# Nanobody side chains against a CheY-like receiver from Microcella

The target is a response regulator containing a CheY-like receiver domain, from Microcella.

Target sequence: MAAPDRPATVVVADDDDLVRTVLRMALSSMSLTVREAADSRALAAAVDDGAVDLTILDISIPGPGLAANVALVREAAPDARILILSGDTEVPASEAPLIDDFARKPIDLDELRSRVSHLLGTPSASTP

Starting nanobody, numbered sequentially along the chain: QVQLQESGGGLVQPGGSLRLSCAASGFTLNDYVMGWFRQAPGKEREFVAASFNRVGMTNYADSVKGRFTISTDNAKNTVYLQMNSLNSGDTAVYYCAAEGRTPLIALPAENIDYWGQGTQVTVSS

Predicted structure:
């Protein structure tokens, strides 16, 4: 990943407003720009609104389904990483090579931040 | 009528384990962020753990991470705190808490809608 001259931009795509709020709050300590999407149409708008470095995508977000949503992100932001959050639904084998990571719920917020940091290539600086 | 009732506190030796329970009535766990706080004598009440049950996420204070586990049983409308590897710094009154509008990483005490009455945990040799 090239070293950007701006804070990384993360799209949080989940239809549950509490999920999006918790994710934004969890990521707030990481100096990121966060965009939210409640459905696939909003996801399309969010990934078209400038550079995107990571999309955190709920596997069950309303719309045309996981494959279409992954393709949408890849077309608009081919270098962006994709993290799938899943409750009980597995990522289909056909989609697994097209995503960068997945995490099963329940997930600890520190583990979530660690995965995001890893995907963004952001060093875990110990400087306060 | 919302009520939170803690149980499971007591006296335990260092290195020991204890499981706290918080039975909730008057609401369903999925509608709330459930948490545990504790207060040692002469100190302010501090955050211990939270379960964002509907979203499937948890958060822990650094001082308890790896030793404490929050969990829920939706059928019993009950939140648990499993406490392992206890030390003298864990001695406190433990409070169950519920917040319906605050998706904070650490539940600020002033935003808590409901508190339990507290259960004493004492770690001594």
């Amino acid at each position: 990943m090239a070293a950007p001259d701006r804070p990384a931009t993360v799209v949080v795509a989940d239809d549950d407003d509490l999920v999006r709020t918790v994710l934004r709050m969890a990521l707030s300590s990481m100096s990121l720009t966060v965009r939210e999407a409640a459905d696939s149409r909003a996801l399309a708008a969010a990934v078209d609104d400038g550079a995107v470095d990571l999309t955190i995508l709920d596997i069950s977000i309303p719309g045309p389904g996981l494959a279409a949503n992954v393709a949408l992100v890849r077309e608009a932001a081919p270098d962006a990483r994709i993290l799938i959050l899943s409750g009980d639904t597995e990522v289909p084998a056909s989609e697994a090579p097209l995503i960068d990571d997945f995490a099963r719920k329940p997930i600890d917020l520190d583990e979530l931040r660690s995965r995001v940091s890893h995907l963004l290539g952001t060093p875990s600086a110990s400087t306060p | 009528q919302v009520q939170l009732q803690e149980s499971g506190g007591g006296l335990v030796q260092p290195g020991g384990s204890l499981r706290l329970s918080c039975a909730a009535s008057g609401f369903t766990l999925n509608d709330y962020v459930m948490g545990w706080f504790r207060q040692a004598p002469g100190k302010e009440r501090e955050f211990v753990a939270a379960s964002f049950n509907r979203v499937g996420m948890t958060n822990y204070a650094d001082s308890v991470k790896g030793r404490f586990t929050i969990s829920t049983d939706n059928a019993k409308n009950t939140v648990y705190l499993q406490m392992n590897s206890l030390n003298s710094g864990d001695t406190a009154v433990y409070y169950c808490a519920a917040e319906g509008r605050t998706p904070l990483i650490a539940l600020p005490a002033e935003n808590i809608d409901y508190w339990g009455q507290g259960t004493q945990v004492t770690v001594s040799s």

Every structure here is a computed model, and whether a change raises, lowers or preserves binding is likewise a computed judgment, not a measurement.

## Trial 1: F52->K

The first change is in CDR2 of the nanobody, where F52 packs against V22, a greasy residue on one of the target's helices. F52->K swaps a large aromatic ring for a long, positively charged chain.

Predicted binding is weaker, and the template stays as it was. The model doesn't place K52 reliably, so its new contacts can't be read. A likely reason is that a charged group gains little beside a hydrophobic residue such as V22.

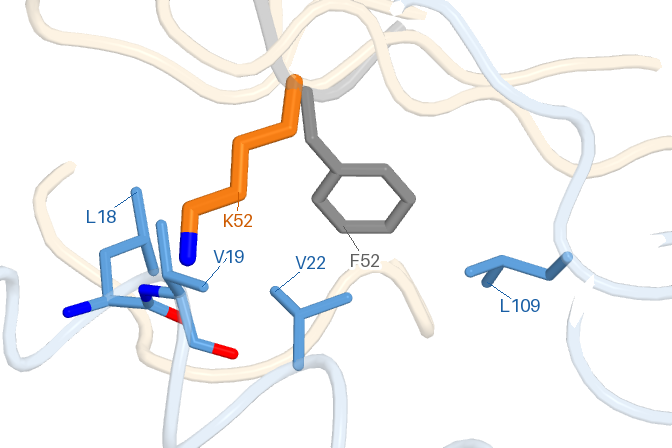
Close-up of F52->K laid onto the earlier pose, with the old side chain in gray, the new one in orange and target residues L18, V19, V22 and L109 in blue. The close-ups each come from a single predicted structure, whose polar contacts are dashed; only those that persist from model to model count as bonds in the text.

## Trial 2: F52->L and T58->I

Two CDR2 changes are made together. F52, still packed on the target's V22, becomes leucine, which is smaller but still hydrophobic. T58, whose backbone hydrogen-bonds with the backbones of the target's I107 and L109, becomes isoleucine, trading a hydroxyl for more greasy surface.

The pair scores above the template and is carried forward. L52 now rests on L18 rather than V22. I58 keeps both backbone hydrogen bonds and adds a side-chain contact with P106. Elsewhere, the binder's K65 gains a salt bridge with D108 and I105 reaches L109, while P103 lets go of L18. The added hydrophobic contact at P106 probably helps, but the two changes are never separated, so neither can claim the credit.

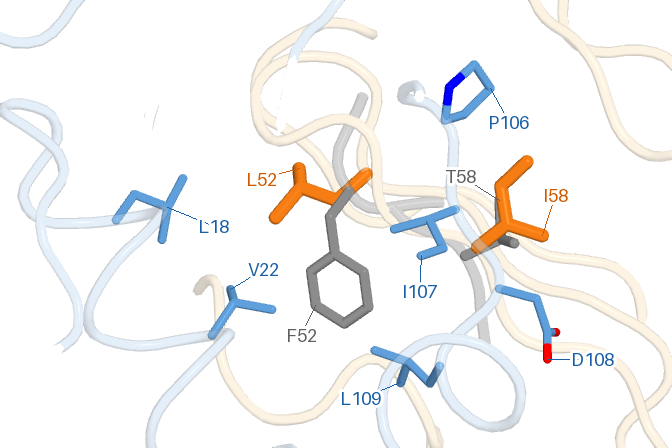
Close-up of F52->L and T58->I, with target residues L18, V22, P106, I107, D108 and L109.

## Trial 3: L52->V

The new L52 lies against the target's L18. L52->V keeps the side chain hydrophobic but makes it shorter.

By the score, this variant is inferior to the template, which is kept. The position of V52 is too uncertain in the model to list its contacts. Valine may simply be too short to cover L18 as leucine does, though that remains a tentative reading.

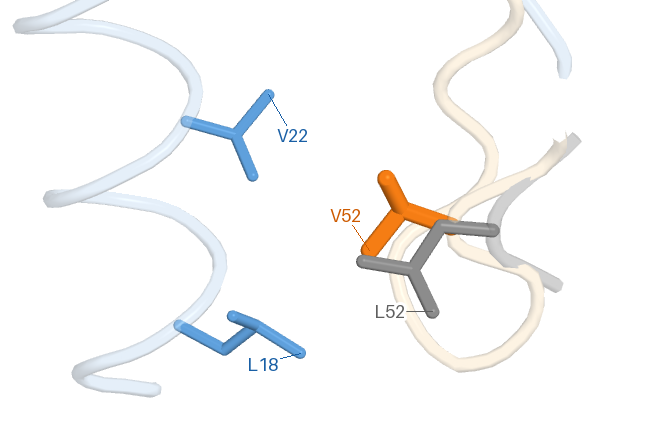
Close-up of L52->V, with target residues L18 and V22.

## Trial 4: M57->F

M57, also in CDR2, sits in a greasy patch of the target made up of V22, L23, I107 and L109. M57->F replaces a flexible, sulfur-containing chain with a flat aromatic ring.

The change is predicted to be harmless: it ranks about level with the template, which is not replaced. F57 holds all of the methionine's contacts and adds V19, while the neighboring N59 loses its contact with L109. Both side chains are large and hydrophobic, which probably explains why the patch accepts either.

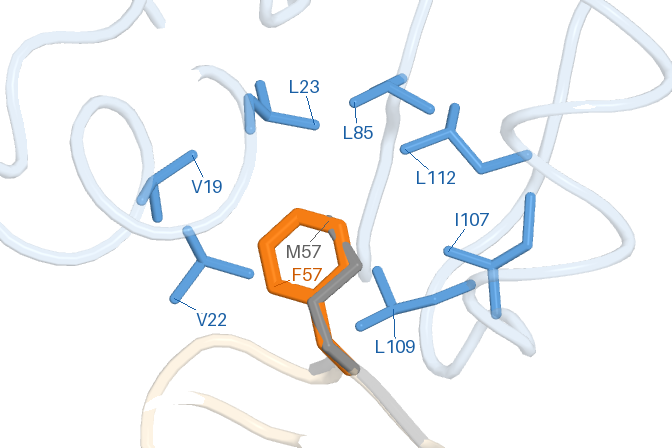
Close-up of M57->F, with target residues V19, V22, L23, L85, I107, L109 and L112.

## Trial 5: M57->R

The same position is changed again, still starting from methionine on V22, L23, I107 and L109. M57->R keeps a long chain but ends it in a positive charge.

The calculation strongly disfavors it, and M57 stays. Arginine's placement is not dependable enough to describe. The probable cause is the cost of bringing a charge into a hydrophobic patch, since length alone is something methionine already provides.

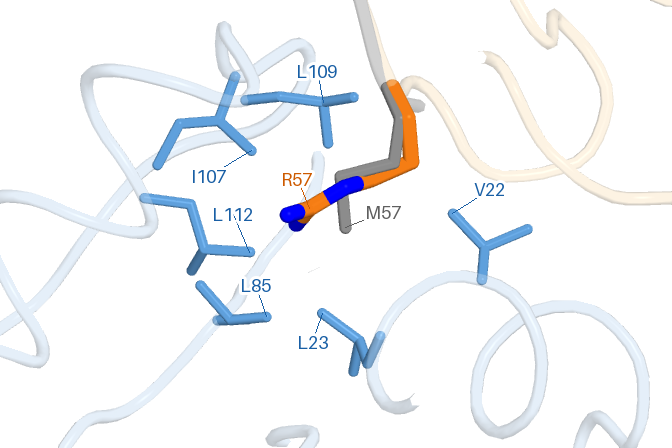
Close-up of M57->R laid onto the earlier pose, with target residues V22, L23, L85, I107, L109 and L112.

## Trial 6: I58->D

I58 touches the target's P106 with its side chain, while its backbone pairs with I107 and L109. I58->D puts a short, negatively charged side chain there.

Predicted binding is far weaker, so isoleucine remains in the template. The model gives no trustworthy position for D58. The target's loop carries acidic D108 close by, so like-charge repulsion, together with the lost greasy contact, is a reasonable inference.

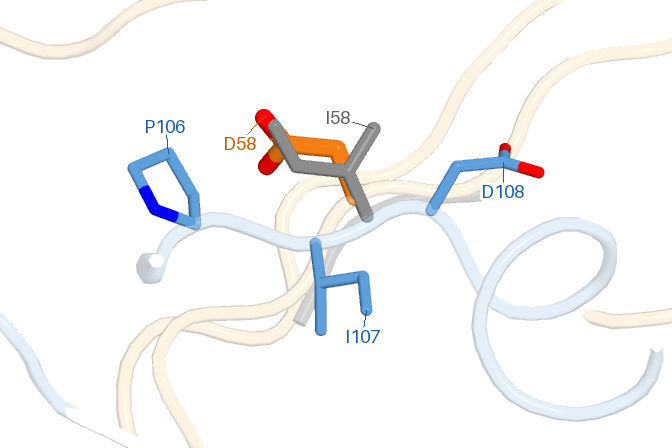
Close-up of I58->D laid onto the earlier pose, with target residues P106, I107 and D108.

## Trial 7: R54->S

R54 in CDR2 forms a salt bridge with the target's D16, and the rest of its chain lies along L18. R54->S leaves a small, uncharged side chain.

The variant scores below the template, and R54 is retained. Where S54 settles is unclear in the model. Serine has no positive charge to offer D16 and much less chain to cover L18, which likely accounts for the drop.

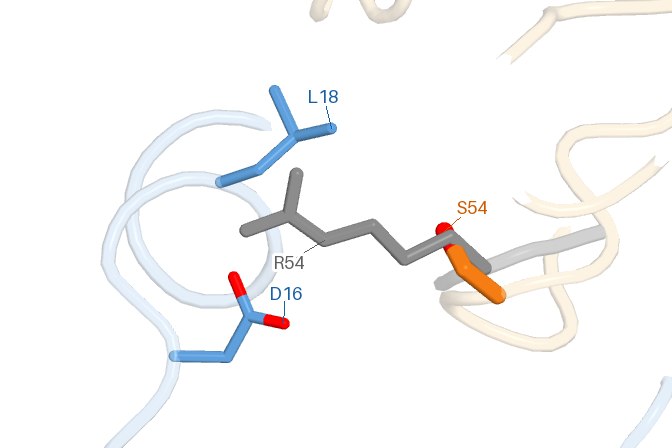
Close-up of R54->S, with target residues D16 and L18.

## Trial 8: M57->Y and I105->V

One change falls in CDR2 and the other in CDR3. M57 covers V22, L23, I107 and L109 on the target, and I105 packs on V22 and L109. M57->Y brings in an aromatic ring with a polar hydroxyl, and I105->V trims a hydrophobic side chain.

Together they are predicted to be very harmful, and neither is kept. Neither new side chain has a position worth interpreting. Phenylalanine is tolerated at 57, so an aromatic ring by itself is unlikely to be the trouble. The hydroxyl, the shorter valine or both could be, and this trial can't tell them apart.

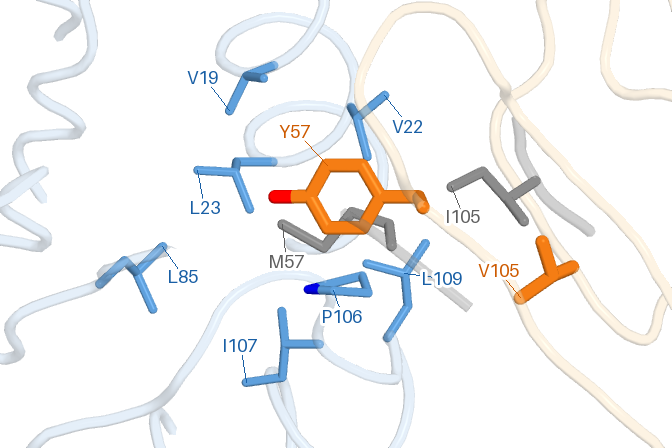
Close-up of M57->Y and I105->V, with target residues V19, V22, L23, L85, P106, I107 and L109.

## Trial 9: T102->F

T102 is in CDR3 and has no lasting contact with the target. T102->F puts a large aromatic ring in place of a small polar side chain.

The score hardly moves, and the template is unchanged. F102 finds no steady partner on the target either, although P103 beside it now reaches L18. A side chain that stays off the target would be expected to matter little.

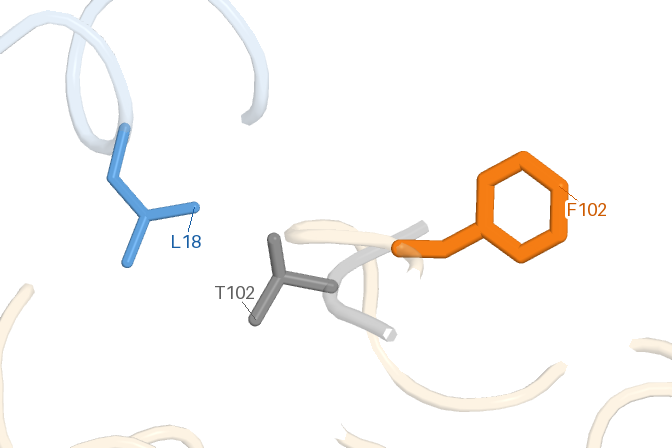
Close-up of T102->F, with target residue L18.

## Trial 10: I105->L

I105 in CDR3 contacts the target's V22 and L109. I105->L keeps the same number of carbons and the same greasy character, but branches the chain differently.

This variant is superior by the score and becomes the template. L105 keeps L109 and gives up V22. P103 gains L18, while K65 loses its salt bridge with D108. With contacts both won and lost, the list doesn't clearly explain the gain; a better fit of the leucine shape is possible but unproven.

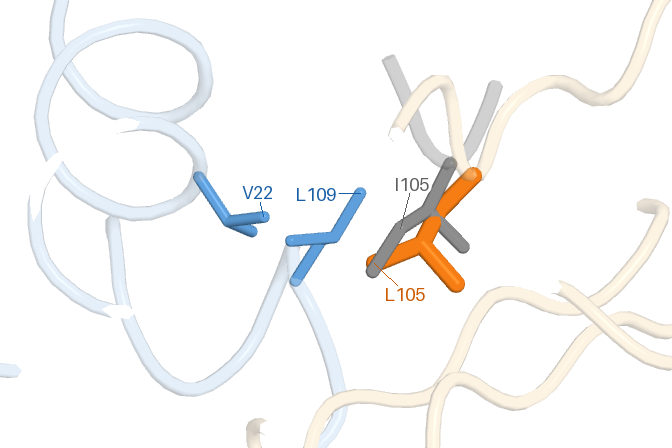
Close-up of I105->L, with target residues V22 and L109.

## Trial 11: A106->T

Next along CDR3, A106 has no steady contact with the target. A106->T adds a little bulk and a hydroxyl.

The calculation favors the change, and T106 joins the template. The new side chain makes only a marginal contact with L109, and M57 gives up V22 and I107. These contacts don't account for the improvement, so its cause is best left open.

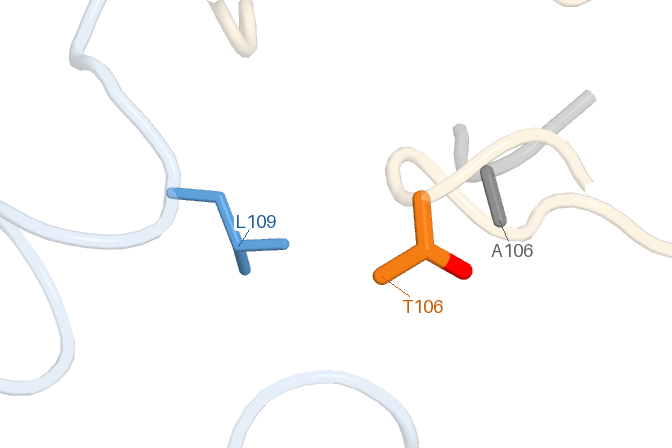
Close-up of A106->T, with target residue L109.

## Trial 12: V55->L

V55 in CDR2 nestles among the target's L18, V19 and V22. V55->L retains the hydrophobic character and adds one carbon.

It ranks far below the template, so valine stays. L55 can't be placed with confidence. Since polarity is unchanged, the extra size is the likeliest problem, suggesting a spot with little room to spare.

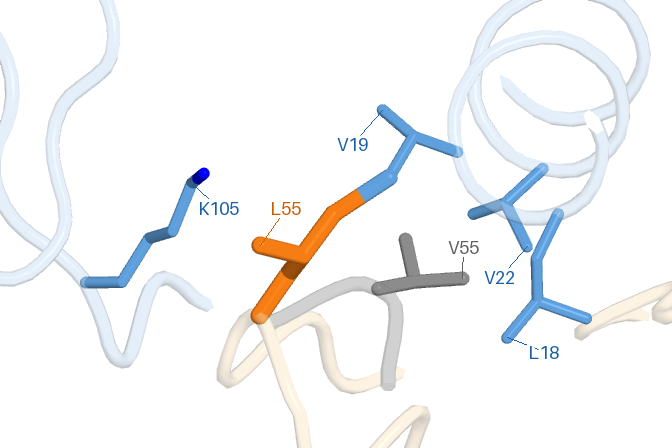
Close-up of V55->L, with target residues L18, V19, V22 and K105.

## Trial 13: P103->G

P103 in CDR3 packs on L18, V22 and M25 of the target. P103->G removes the side chain altogether and makes the loop more flexible.

Predicted binding is much weaker, and the template holds. G103 has no steady contact with the target. M57 picks up V22 and L23, but I58 loses D108, and the rearrangement evidently doesn't compensate. Losing proline's hydrophobic surface is the simplest explanation.

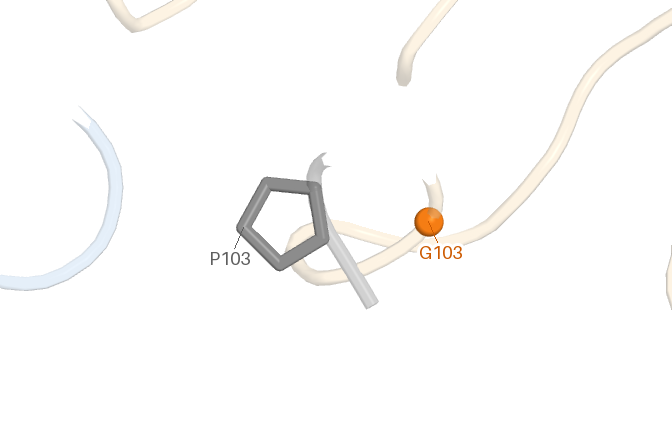
Close-up of P103->G with the old binder laid onto the new pose, where no target residue is close enough to be drawn.

## Trial 14: P103->G and P108->E

P103->G is tried again, now alongside a second CDR3 change. P103 still covers L18, V22 and M25, whereas P108 has no steady contact with the target. P108->E introduces a negative charge.

The pair is strongly disfavored, and the template doesn't change. G103 keeps only a faint contact with V22, and E108 touches nothing consistently. M57 gains I107 while I58 loses P106. Glycine at 103 does similar harm alone, so it probably accounts for much of this result; what glutamate adds is unknown.

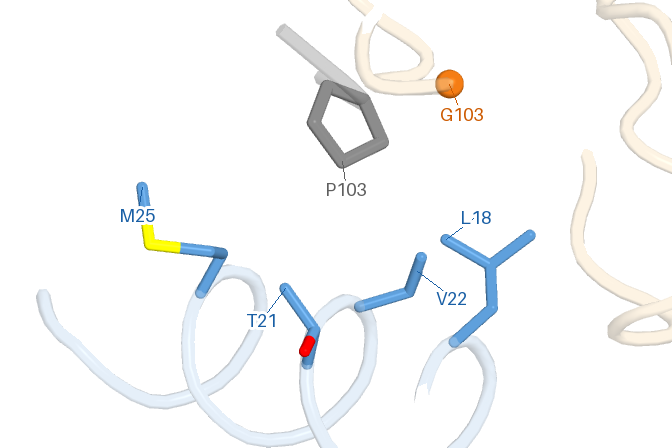
Close-up of P103->G from the paired variant, with target residues L18, T21, V22 and M25.

## Trial 15: N59->W and T106->Y

N59 in CDR2 packs on the target's L109, which T106 in CDR3 only just reaches. N59->W and T106->Y both install large aromatic side chains.

The double change scores below the template and is dropped. W59 stays on L109, but Y106 has no steady target contact. L105 gains M25 and A26, while I58 loses P106 and L104 loses M25. The added bulk may disturb neighboring contacts, though the share owed to each change can't be worked out.

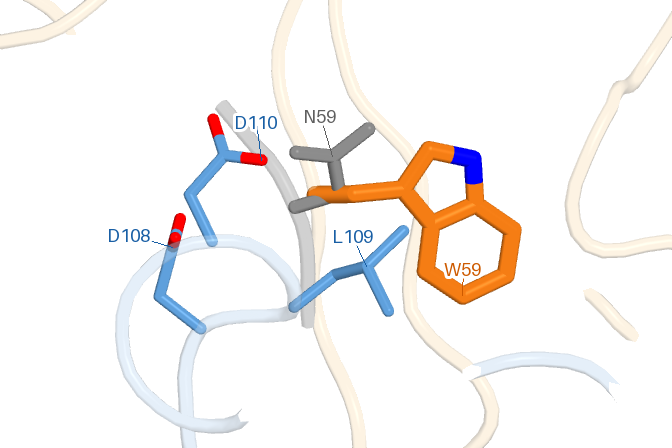
Close-up of N59->W, with target residues D108, L109 and D110.

## Trial 16: R54->S

R54->S returns in the current template, where R54 bridges both D16 and D17 and still lies on L18.

The change is predicted to be very harmful, and arginine stays. S54 has no steady contact with the target. M57 gains V22 and L23 but loses L112, and Y60 now touches D108. Loss of the positive charge facing two aspartates is the natural inference, and it agrees with the earlier test.

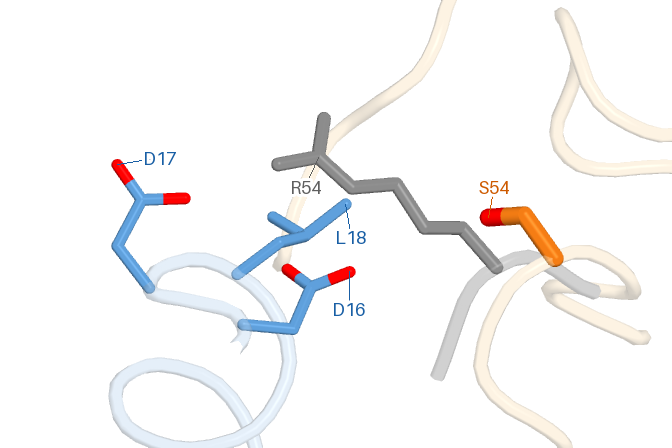
Close-up of R54->S, with target residues D16, D17 and L18.

## Trial 17: L52->V

L52->V is also repeated in the current template, where L52 packs on the target's L18.

This time it comes out about even, and leucine is kept. V52 shifts to V22, the V55 backbone hydrogen-bonds to K105, and P103 reaches T21. These new contacts may offset the loss at L18. Valine's cost therefore seems to depend on the surrounding design.

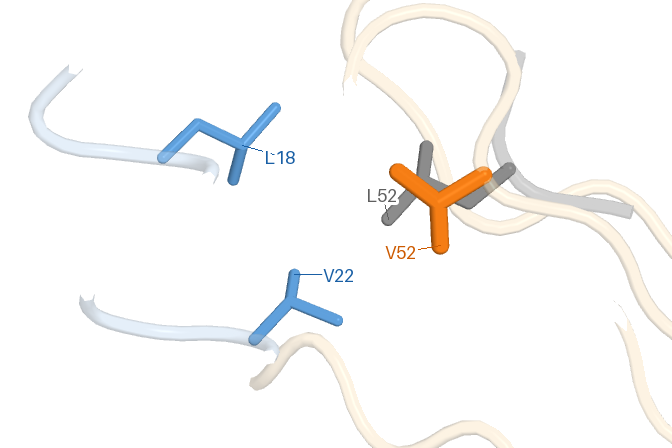
Close-up of L52->V, with target residues L18 and V22.

## The final design

The overall best is the template from trial 11. It carries F52->L, T58->I, I105->L and A106->T, and is predicted to bind far more strongly than the start, with moderate confidence in its modelled interface.

Final nanobody sequence: QVQLQESGGGLVQPGGSLRLSCAASGFTLNDYVMGWFRQAPGKEREFVAASLNRVGMINYADSVKGRFTISTDNAKNTVYLQMNSLNSGDTAVYYCAAEGRTPLLTLPAENIDYWGQGTQVTVSS

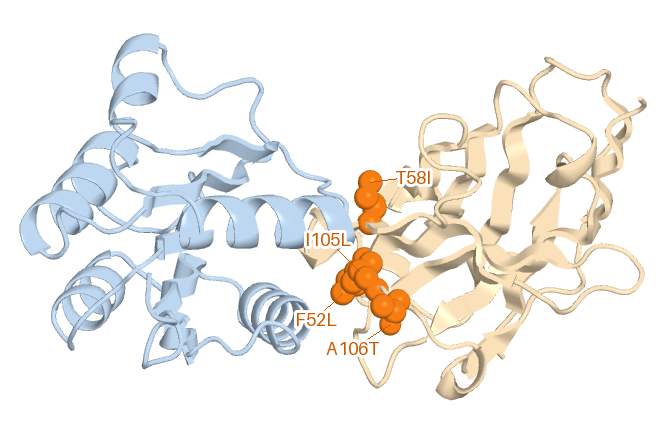
The whole final complex, with the target in pale blue, the binder in pale orange and the side chains that differ from the start as orange spheres.

## What this target wants from a binder

The predictions favor a hydrophobic face with a positive charge at its edge. R54 is the clearest polar requirement: serine fails in both templates, so a positive side chain facing D16 and D17 looks worth keeping. K65 also bridges the target's acidic D108 and D110, though it is never varied. The binder's own D62 sits near D110 with the same charge, an untested weak point.

Around the target's L18, V22 and M25, P103 should keep its side chain, and V55 should not grow to leucine. Position 52 wants a hydrophobic residue rather than lysine; leucine is the safe choice, with valine ranging from worse to neutral. Position 57 accepts methionine or phenylalanine but not arginine, and tyrosine is doubtful because it is tested only alongside another change.

At 58, isoleucine suits the loop around P106 and aspartate does not, although isoleucine's own benefit is never isolated from that of L52. In CDR3, leucine at 105 and threonine at 106 are each favored alone, for reasons the contacts leave unclear. Large aromatics at 59 and 106 together are best avoided. In general, the predictions advise against placing charge in the greasy patch, negative charge near the acidic loop, or extra bulk where the fit is already close.